User: The target is a C2 domain-containing protein from Spizellomycetales, possibly just one domain of it. Where does my 80-residue minibinder sit on it?

Target: MPLIVRVISVAGVKDEDDLGKNDLYVRLSTDGSHWVQTTTKKGAGKQAVFDETFTFDVQPDPSSKLYVEVYDKDPLKDDKLGEAKYELSNAFSGQEVDGVVELHHHLHRHRGVVNLRISYR

Starting binder: NNHTAGMSPQERAEHVALEREEFQEEIAEEQRNFAIKVRALRGLAPGMSKGQFAREMQPIIGRFMRKVADAEREFLDAIQ

A model of the two together, with the target as the first chain:
């Protein structure tokens, strides 16, 4: 029935050239079109603890992905700090999965990690 | 930083080409972000004096210049 995703934390995101610290949030989607979003951790800089849980109505599919994006909140335009696609196939086995999801920017630049906990009931 | 240590000449050339693509993509993204931020600020401008607009532009320009400099530094480091 639902896919359950707990966003535990983000670490190692880039903050080196801003005049202020990142105001971090995480976005999640199972289809790339409809997104859920954590609260914004103001002044977090390079890391934050969220511990926020979301549910998705998805059908088990071996090609299913969880899209993960991390942003810095800005009044004029939010900046994407990193992104990842996480393969969901193991989550559909019924076992709870602890995911350290490596964030990348563009082709392959490392931009930190998101710690997730994922299950499917 | 010794990211290319042990690479053949071909492996190094491919690595440099990939890193150049990353650099170019970062610059293009920052140019788009700059344009979006300027357009957003102009949408607020009817309620701003010329001095207020110039002051609000300063951090937008500064961030763009820092992002470009950082992207170049990251590129040069990555091809060492």
């Amino acid at each position: 029935m639902p896919l359950i995703v707990r966003v535990i934390s983000v670490a190692g995101v880039k903050d080196e050239d801003d005049l202020g610290k990142n105001d971090l949030y995480v976005r999640l989607s199972t289809d790339g079109s409809h997104w859920v979003q954590t609260t914004t951790k103001k002044g977090a800089g390079k890391q934050a603890v969220f511990d926020e849980t979301f549910t998705f109505d998805v059908q088990p599919d071996p090609s299913s992905k969880l899209y993960v994006e991390v942003y810095d909140k800005d009044p004029l335009k939010d900046d994407k700090l990193g992104e990842a696609k996480y393969e969901l196939s193991n989550a559909f086995s019924g076992q709870e999965v602890d995911g350290v999801v490596e964030l990348h920017h563009h082709l392959h630049r490392h931009r930190g990690v998101v710690n997730l906990r994922i299950s499917y009931r | 930083n010794n990211h290319t240590a042990g690479m053949s000449p071909q492996e190094r050339a491919e690595h440099v080409a990939l890193e150049r693509e990353e650099f170019q993509e970062e610059i293009a993204e920052e140019q788009r972000n700059f344009a979006i931020k300027v357009r957003a600020l102009r949408g607020l401008a009817p309620g701003m004096s010329k001095g207020q607009f110039a002051r609000e532009m300063q951090p937008i320009i500064g961030r763009f210049m820092r992002k470009v400099a950082d992207a170049e530094r990251e590129f040069l480091d990555a091809i060492q």

Model: Its two helices lie across loops and neighbouring strands. Helix 1 meets the target's H105 to R109 stretch and the patch around L76, K77 and D79. Helix 2 shares that patch and also reaches target K14, R109 and R111. Every structure and effect here comes from computer prediction, with nothing measured in a lab.

User: Call the best design so far the parent. Binder A40, in helix 1, rests against target L76. Does A40N make a better or a worse binder?

Model: A better one, by prediction, so this candidate becomes the parent. N40 hydrogen-bonds to the backbone of target L76. Alanine's methyl group cannot do that, and the amide probably helps hold this loop in place.

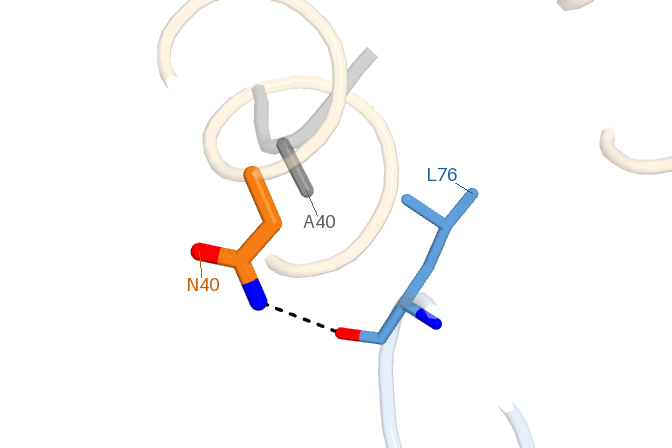
A40N beside target L76, with the old side chain gray, the new one orange and the target's residues blue. Only one of the repeated predictions is pictured each time, with dashes for its possible hydrogen bonds; a bond that most other predictions lack is treated as absent in the text.

User: Binder N33, in helix 1, touches target K77 and hydrogen-bonds to it. Evaluate N33Q: better, worse or equivalent?

Model: A worse binder is predicted, and the parent stays. Q33 cannot be placed reliably, so its contacts are unknown. Glutamine keeps the amide but adds a carbon, which may carry it too far.

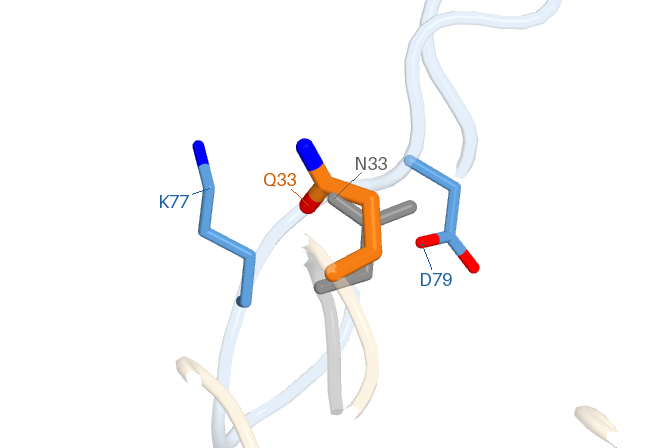
N33Q with target K77 and D79.

User: In the parent, D70 on helix 2 lies against target E16, another negative charge. What does D70S mean for binding?

Model: Enhanced binding is expected, and S70 is carried forward. The serine hydrogen-bonds to target K14 and E16, although binder E26 loses a hydrogen bond to target H105. A small, neutral hydroxyl likely relieves the repulsion while suiting both charged neighbours.

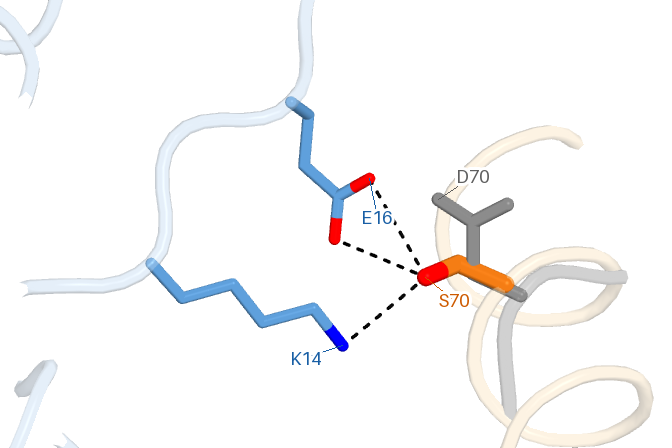
D70S with target K14 and E16.

User: In helix 1, binder K37 leans on target L76 and K77, while N40 bonds to the L76 backbone. Rate K37S/N40I for affinity: positive, negative or null?

Model: Strongly negative in the prediction, so neither mutation is kept. There is no dependable arrangement to read contacts from. Serine gives up lysine's reach and charge, and isoleucine's side chain cannot hydrogen-bond, so either or both could be responsible.

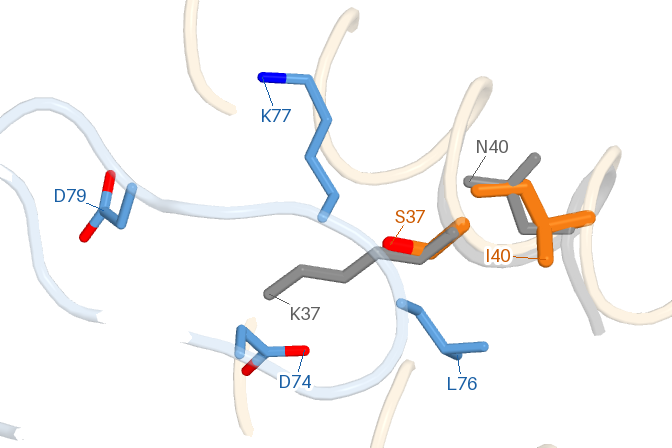
K37S/N40I with target D74, L76, K77 and D79.

User: With S70 in the parent, binder N33 still touches and hydrogen-bonds to target K77. Quick check on N33Q here: gain, loss or wash?

Model: A predicted loss again, and N33 stays. Q33 touches target K77 without the hydrogen bond, and binder E29 loses its hydrogen bonds to target H105 and H106. The longer side chain seems to fit poorly and may disturb the neighbouring turn of helix.

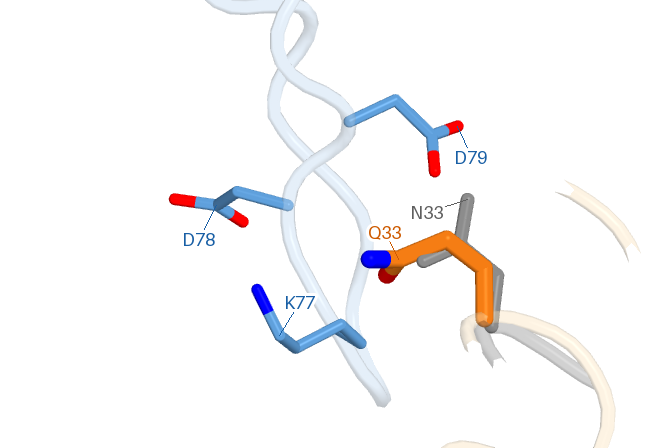
N33Q with target K77, D78 and D79.

User: Binder E25, in helix 1, sits against target H106. Is the binder better or worse with E25L?

Model: Better, as modelled, and this candidate is the new parent. L25 contacts both H106 and L107 on the target loop, where a nonpolar side chain plausibly suits the ring and the leucine better than a carboxylate does. Elsewhere, binder R66 gains a hydrogen bond to the backbone of target D18.

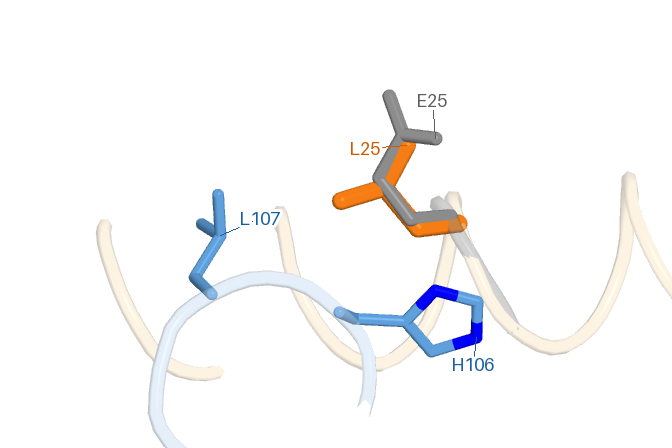
E25L with target H106 and L107.

User: Binder K50, in helix 2, has no lasting contact with the target. Is K50E better, worse or equivalent?

Model: Equivalent in predicted binding, so the parent is unchanged. E50 also stays clear of the target, which is probably why reversing the charge matters so little.

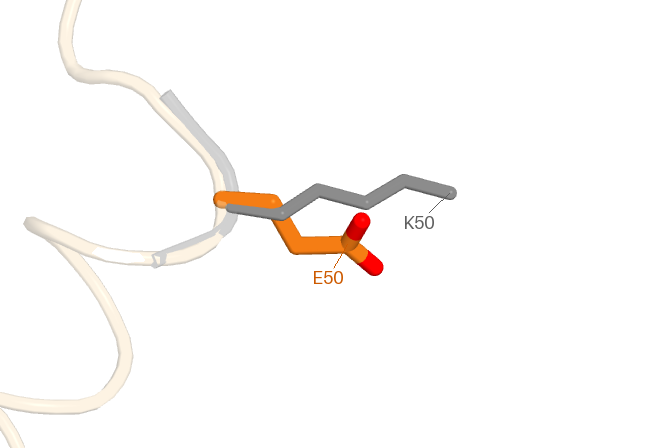
K50E, with no target residue near enough to draw.

User: Binder S8 lies in a loop and makes no steady contact either. Summarise the consequence of S8T.

Model: Computed binding is essentially unaltered, and S8 stays. T8 finds no partner on the target. Binder E29 picks up a contact with target H105, without apparent benefit.

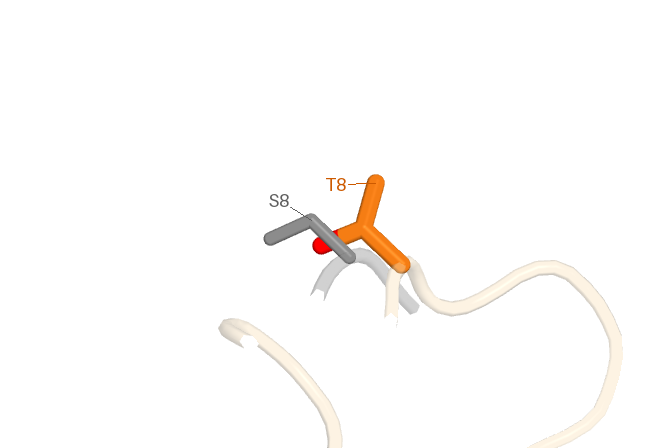
S8T, with no target residue within drawing range.

User: Binder R66, in helix 2, lies along target D18 and L19 and bonds to the D18 backbone. Is R66K positive, negative or null for affinity?

Model: Most likely null, going by the prediction, so the parent keeps R66. K66 touches the same residues and trades the backbone hydrogen bond for a salt bridge with target D18. The two interactions may be of similar worth.

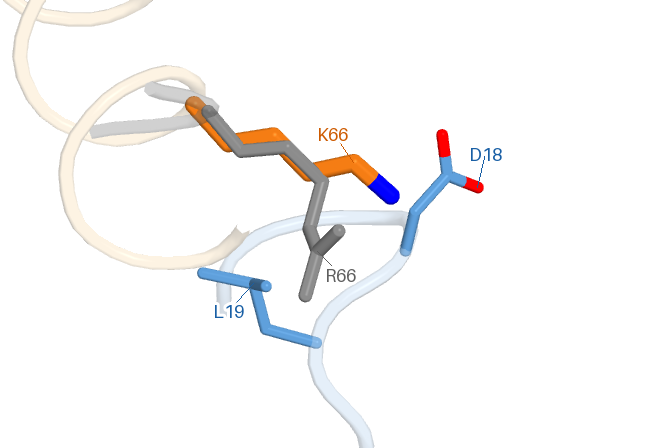
R66K with target D18 and L19.

User: Binder E21, in helix 1, touches target L107, and R66 has those same D18 and L19 contacts. E21L/R66E: gain, loss or wash?

Model: A wash, as computed, and neither is carried forward. L21 still touches target L107. E66 stays against target D18 and L19, but lacks the backbone bond and sits near the negative charges of E16 and D18. Meanwhile, binder E22 gains a hydrogen bond to target H108, and binder K67 a salt bridge to target E16. Gains may offset costs, though the pair hides each mutation's own effect.

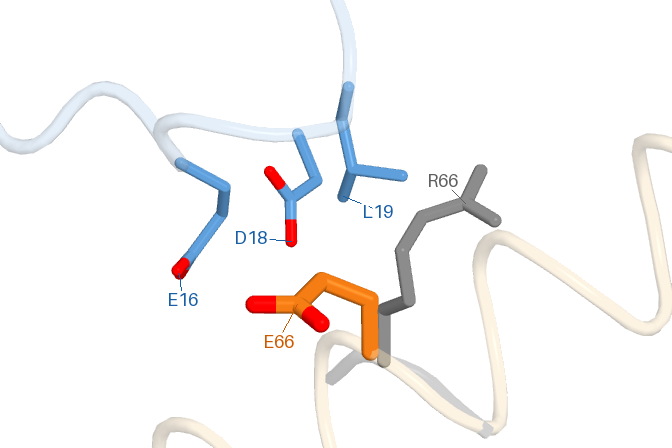
R66E with target E16, D18 and L19.

User: Binder K37 contacts target L76 and K77. On helix 2, binder R63 touches target L19 and forms salt bridges with D72 and D79. Does K37R/R63K give a better or a worse binder?

Model: The prediction is a better binder, and both mutations join the parent. R37 keeps the lysine's contacts, adding salt bridges to target D74 and D79 and a hydrogen bond to the K77 backbone. K63 still touches target L19 and now pairs with D74 and D79. Binder E22 gains a bond to the target's R109 backbone, while binder N33 loses its bond to target K77 and binder E30 comes close to the like charge of target D79. Better pairing with the acidic patch is a plausible cause, but neither mutation can be credited alone.

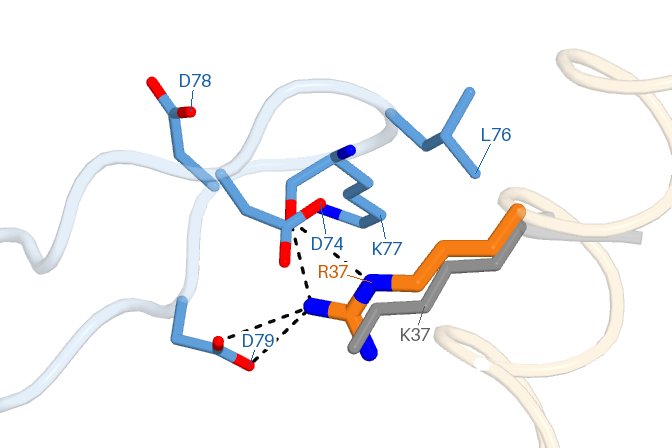
K37R with target D74, L76, K77, D78 and D79.

User: Binder K67, in helix 2, rests on target E16 and L19. Evaluate K67R: better, worse or equivalent?

Model: Worse in predicted binding, so K67 stays. R67 keeps the target E16 contact and forms a salt bridge with D79, but leaves L19. Binder R37 loses its bridge to target D74, and binder R66 its bond to target D18. These losses apparently outweigh the gains, which include binder L18 touching target L107 and binder N33 bonding to target K77 again.

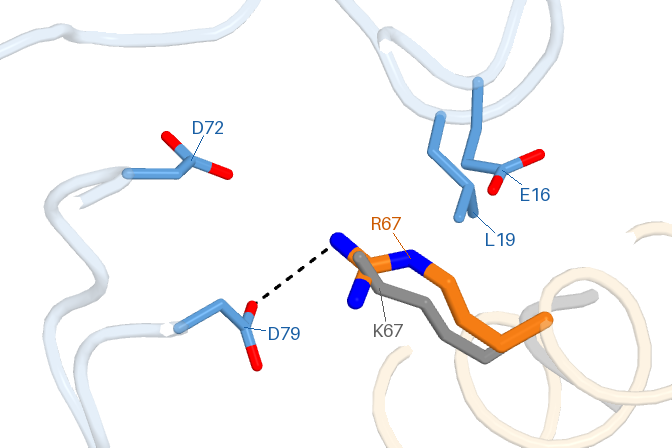
K67R with target E16, L19, D72 and D79.

User: Binder E22, in helix 1, nestles against target L107, H108 and R109 and hydrogen-bonds to their backbone. What is the consequence of E22Q?

Model: Binding is expected to be about the same, and the parent stands. Q22 bonds to the backbone of target H105, L107 and H108 and touches H108 and R109. Binder R66 loses its bond to target D18, and binder E74 its close fit against target R109. A similarly sized amide can still engage the backbone, suggesting that the charge at 22 is dispensable.

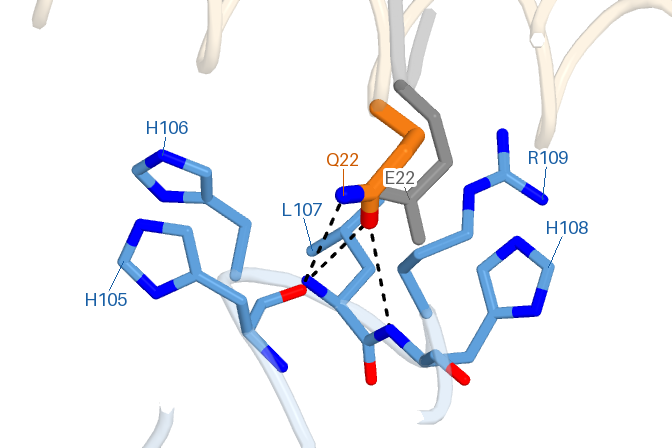
E22Q with target H105 through R109.

User: From that same backbone-bonded E22, rate E22W for affinity: positive, negative or null?

Model: Negative, the prediction suggests, so E22 is retained. W22 touches only target H108 and makes none of the backbone bonds. Binder E21 and L25 lose target L107, and binder E26 loses target H106, though binder N33 regains its bond to target K77. The bulky ring probably both removes a polar anchor and crowds the loop away.

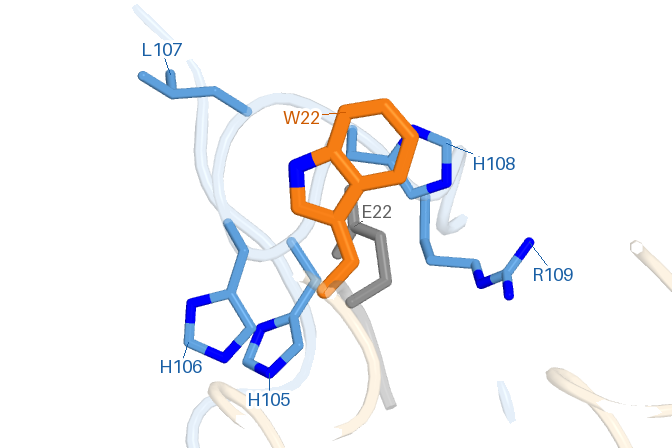
E22W with target H105 through R109.

User: Binder L41, in helix 1, only grazes target L76. Quick check on L41A: gain, loss or wash?

Model: A predicted wash, leaving the parent as it is. A41 sits against target L76, so leucine's extra bulk appears to add little here.

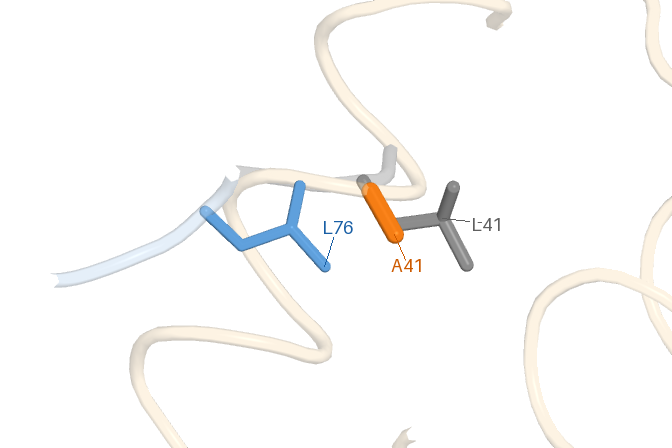
L41A with target L76.

User: Binder R37 bridges to target D74 and D79, touches L76 and K77, and bonds to the K77 backbone. Does R37Y make a better or a worse binder?

Model: A far worse one, as modelled, and R37 stays. Y37 keeps the target L76 and K77 contacts, backbone bond included, but offers a hydrogen bond to D79 in place of the salt bridges. Binder R66 loses its bond to target D18, and binder K67 its contact with target L19. Binder N33 bonds to target K77, binder L44 reaches target L76 and binder E30 escapes its repulsion, yet these do not compensate. Losing the positive charge beside the aspartates is the likeliest cause.

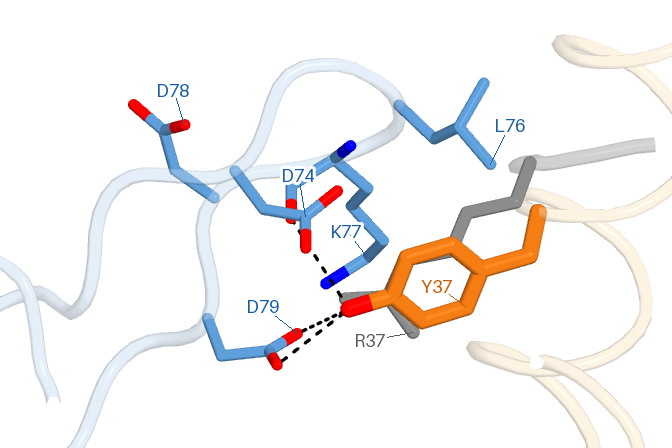
R37Y with target D74, L76, K77, D78 and D79.

User: Binder A17, in helix 1, has no consistent target contact. Is A17E better, worse or equivalent?

Model: Equivalent by prediction, so it is not adopted. E17 does not engage the target either, and its charge presumably faces solvent.

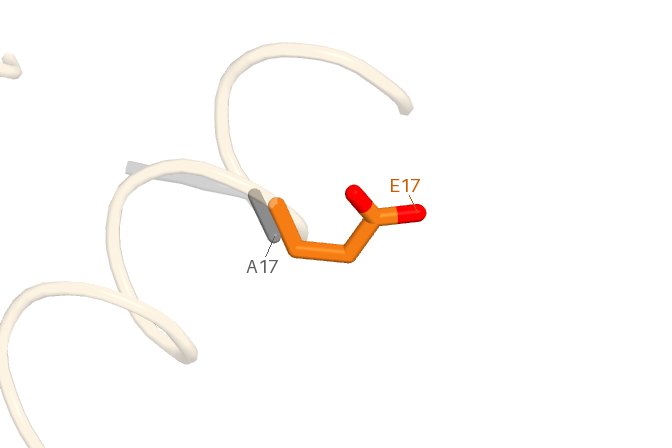
A17E, with no target residue close enough to show.

User: Which candidate ranks best overall?

Model: The one carrying E25L/K37R/A40N/R63K/D70S. It is predicted to bind far better than the starting design, and its interface is modelled with confidence.

Final binder: NNHTAGMSPQERAEHVALEREEFQLEIAEEQRNFAIRVRNLRGLAPGMSKGQFAREMQPIIGKFMRKVASAEREFLDAIQ

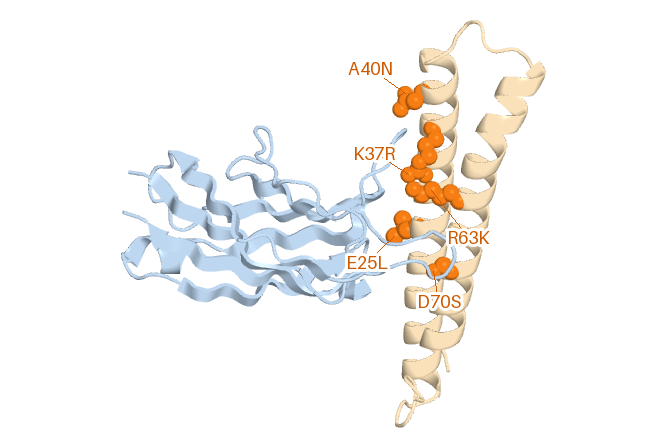
The whole final complex, with the target pale blue, the binder pale orange and side chains that differ from the start as orange spheres.

User: What does this target want from a binder?

Model: The predictions favor positive side chains facing target D74 and D79, supplied together by binder R37 and K63. Nearby, they favor an asparagine at binder position 40 to bond with the target's L76 backbone, and asparagine over glutamine at 33, beside target K77. Binder I36 and I60 add nonpolar contact with this loop, though neither is varied.

Along target H105 to R109, they favor a backbone-bonding glutamate or glutamine at binder position 22 and a leucine at 25. On helix 2, a small, neutral serine at 70 suits target K14 and E16, and lysine is preferred to arginine at 67. Binder E19, E29 and E74 make polar contacts with the target's histidines and basic residues, but their individual worth is untested.

The changes tried at binder positions 8, 17, 21, 41, 50 and 66 leave predicted binding about level. The predictions argue against an aromatic ring in place of E22 or R37, an acid at 70, and giving up the charge at 37 together with the amide at 40.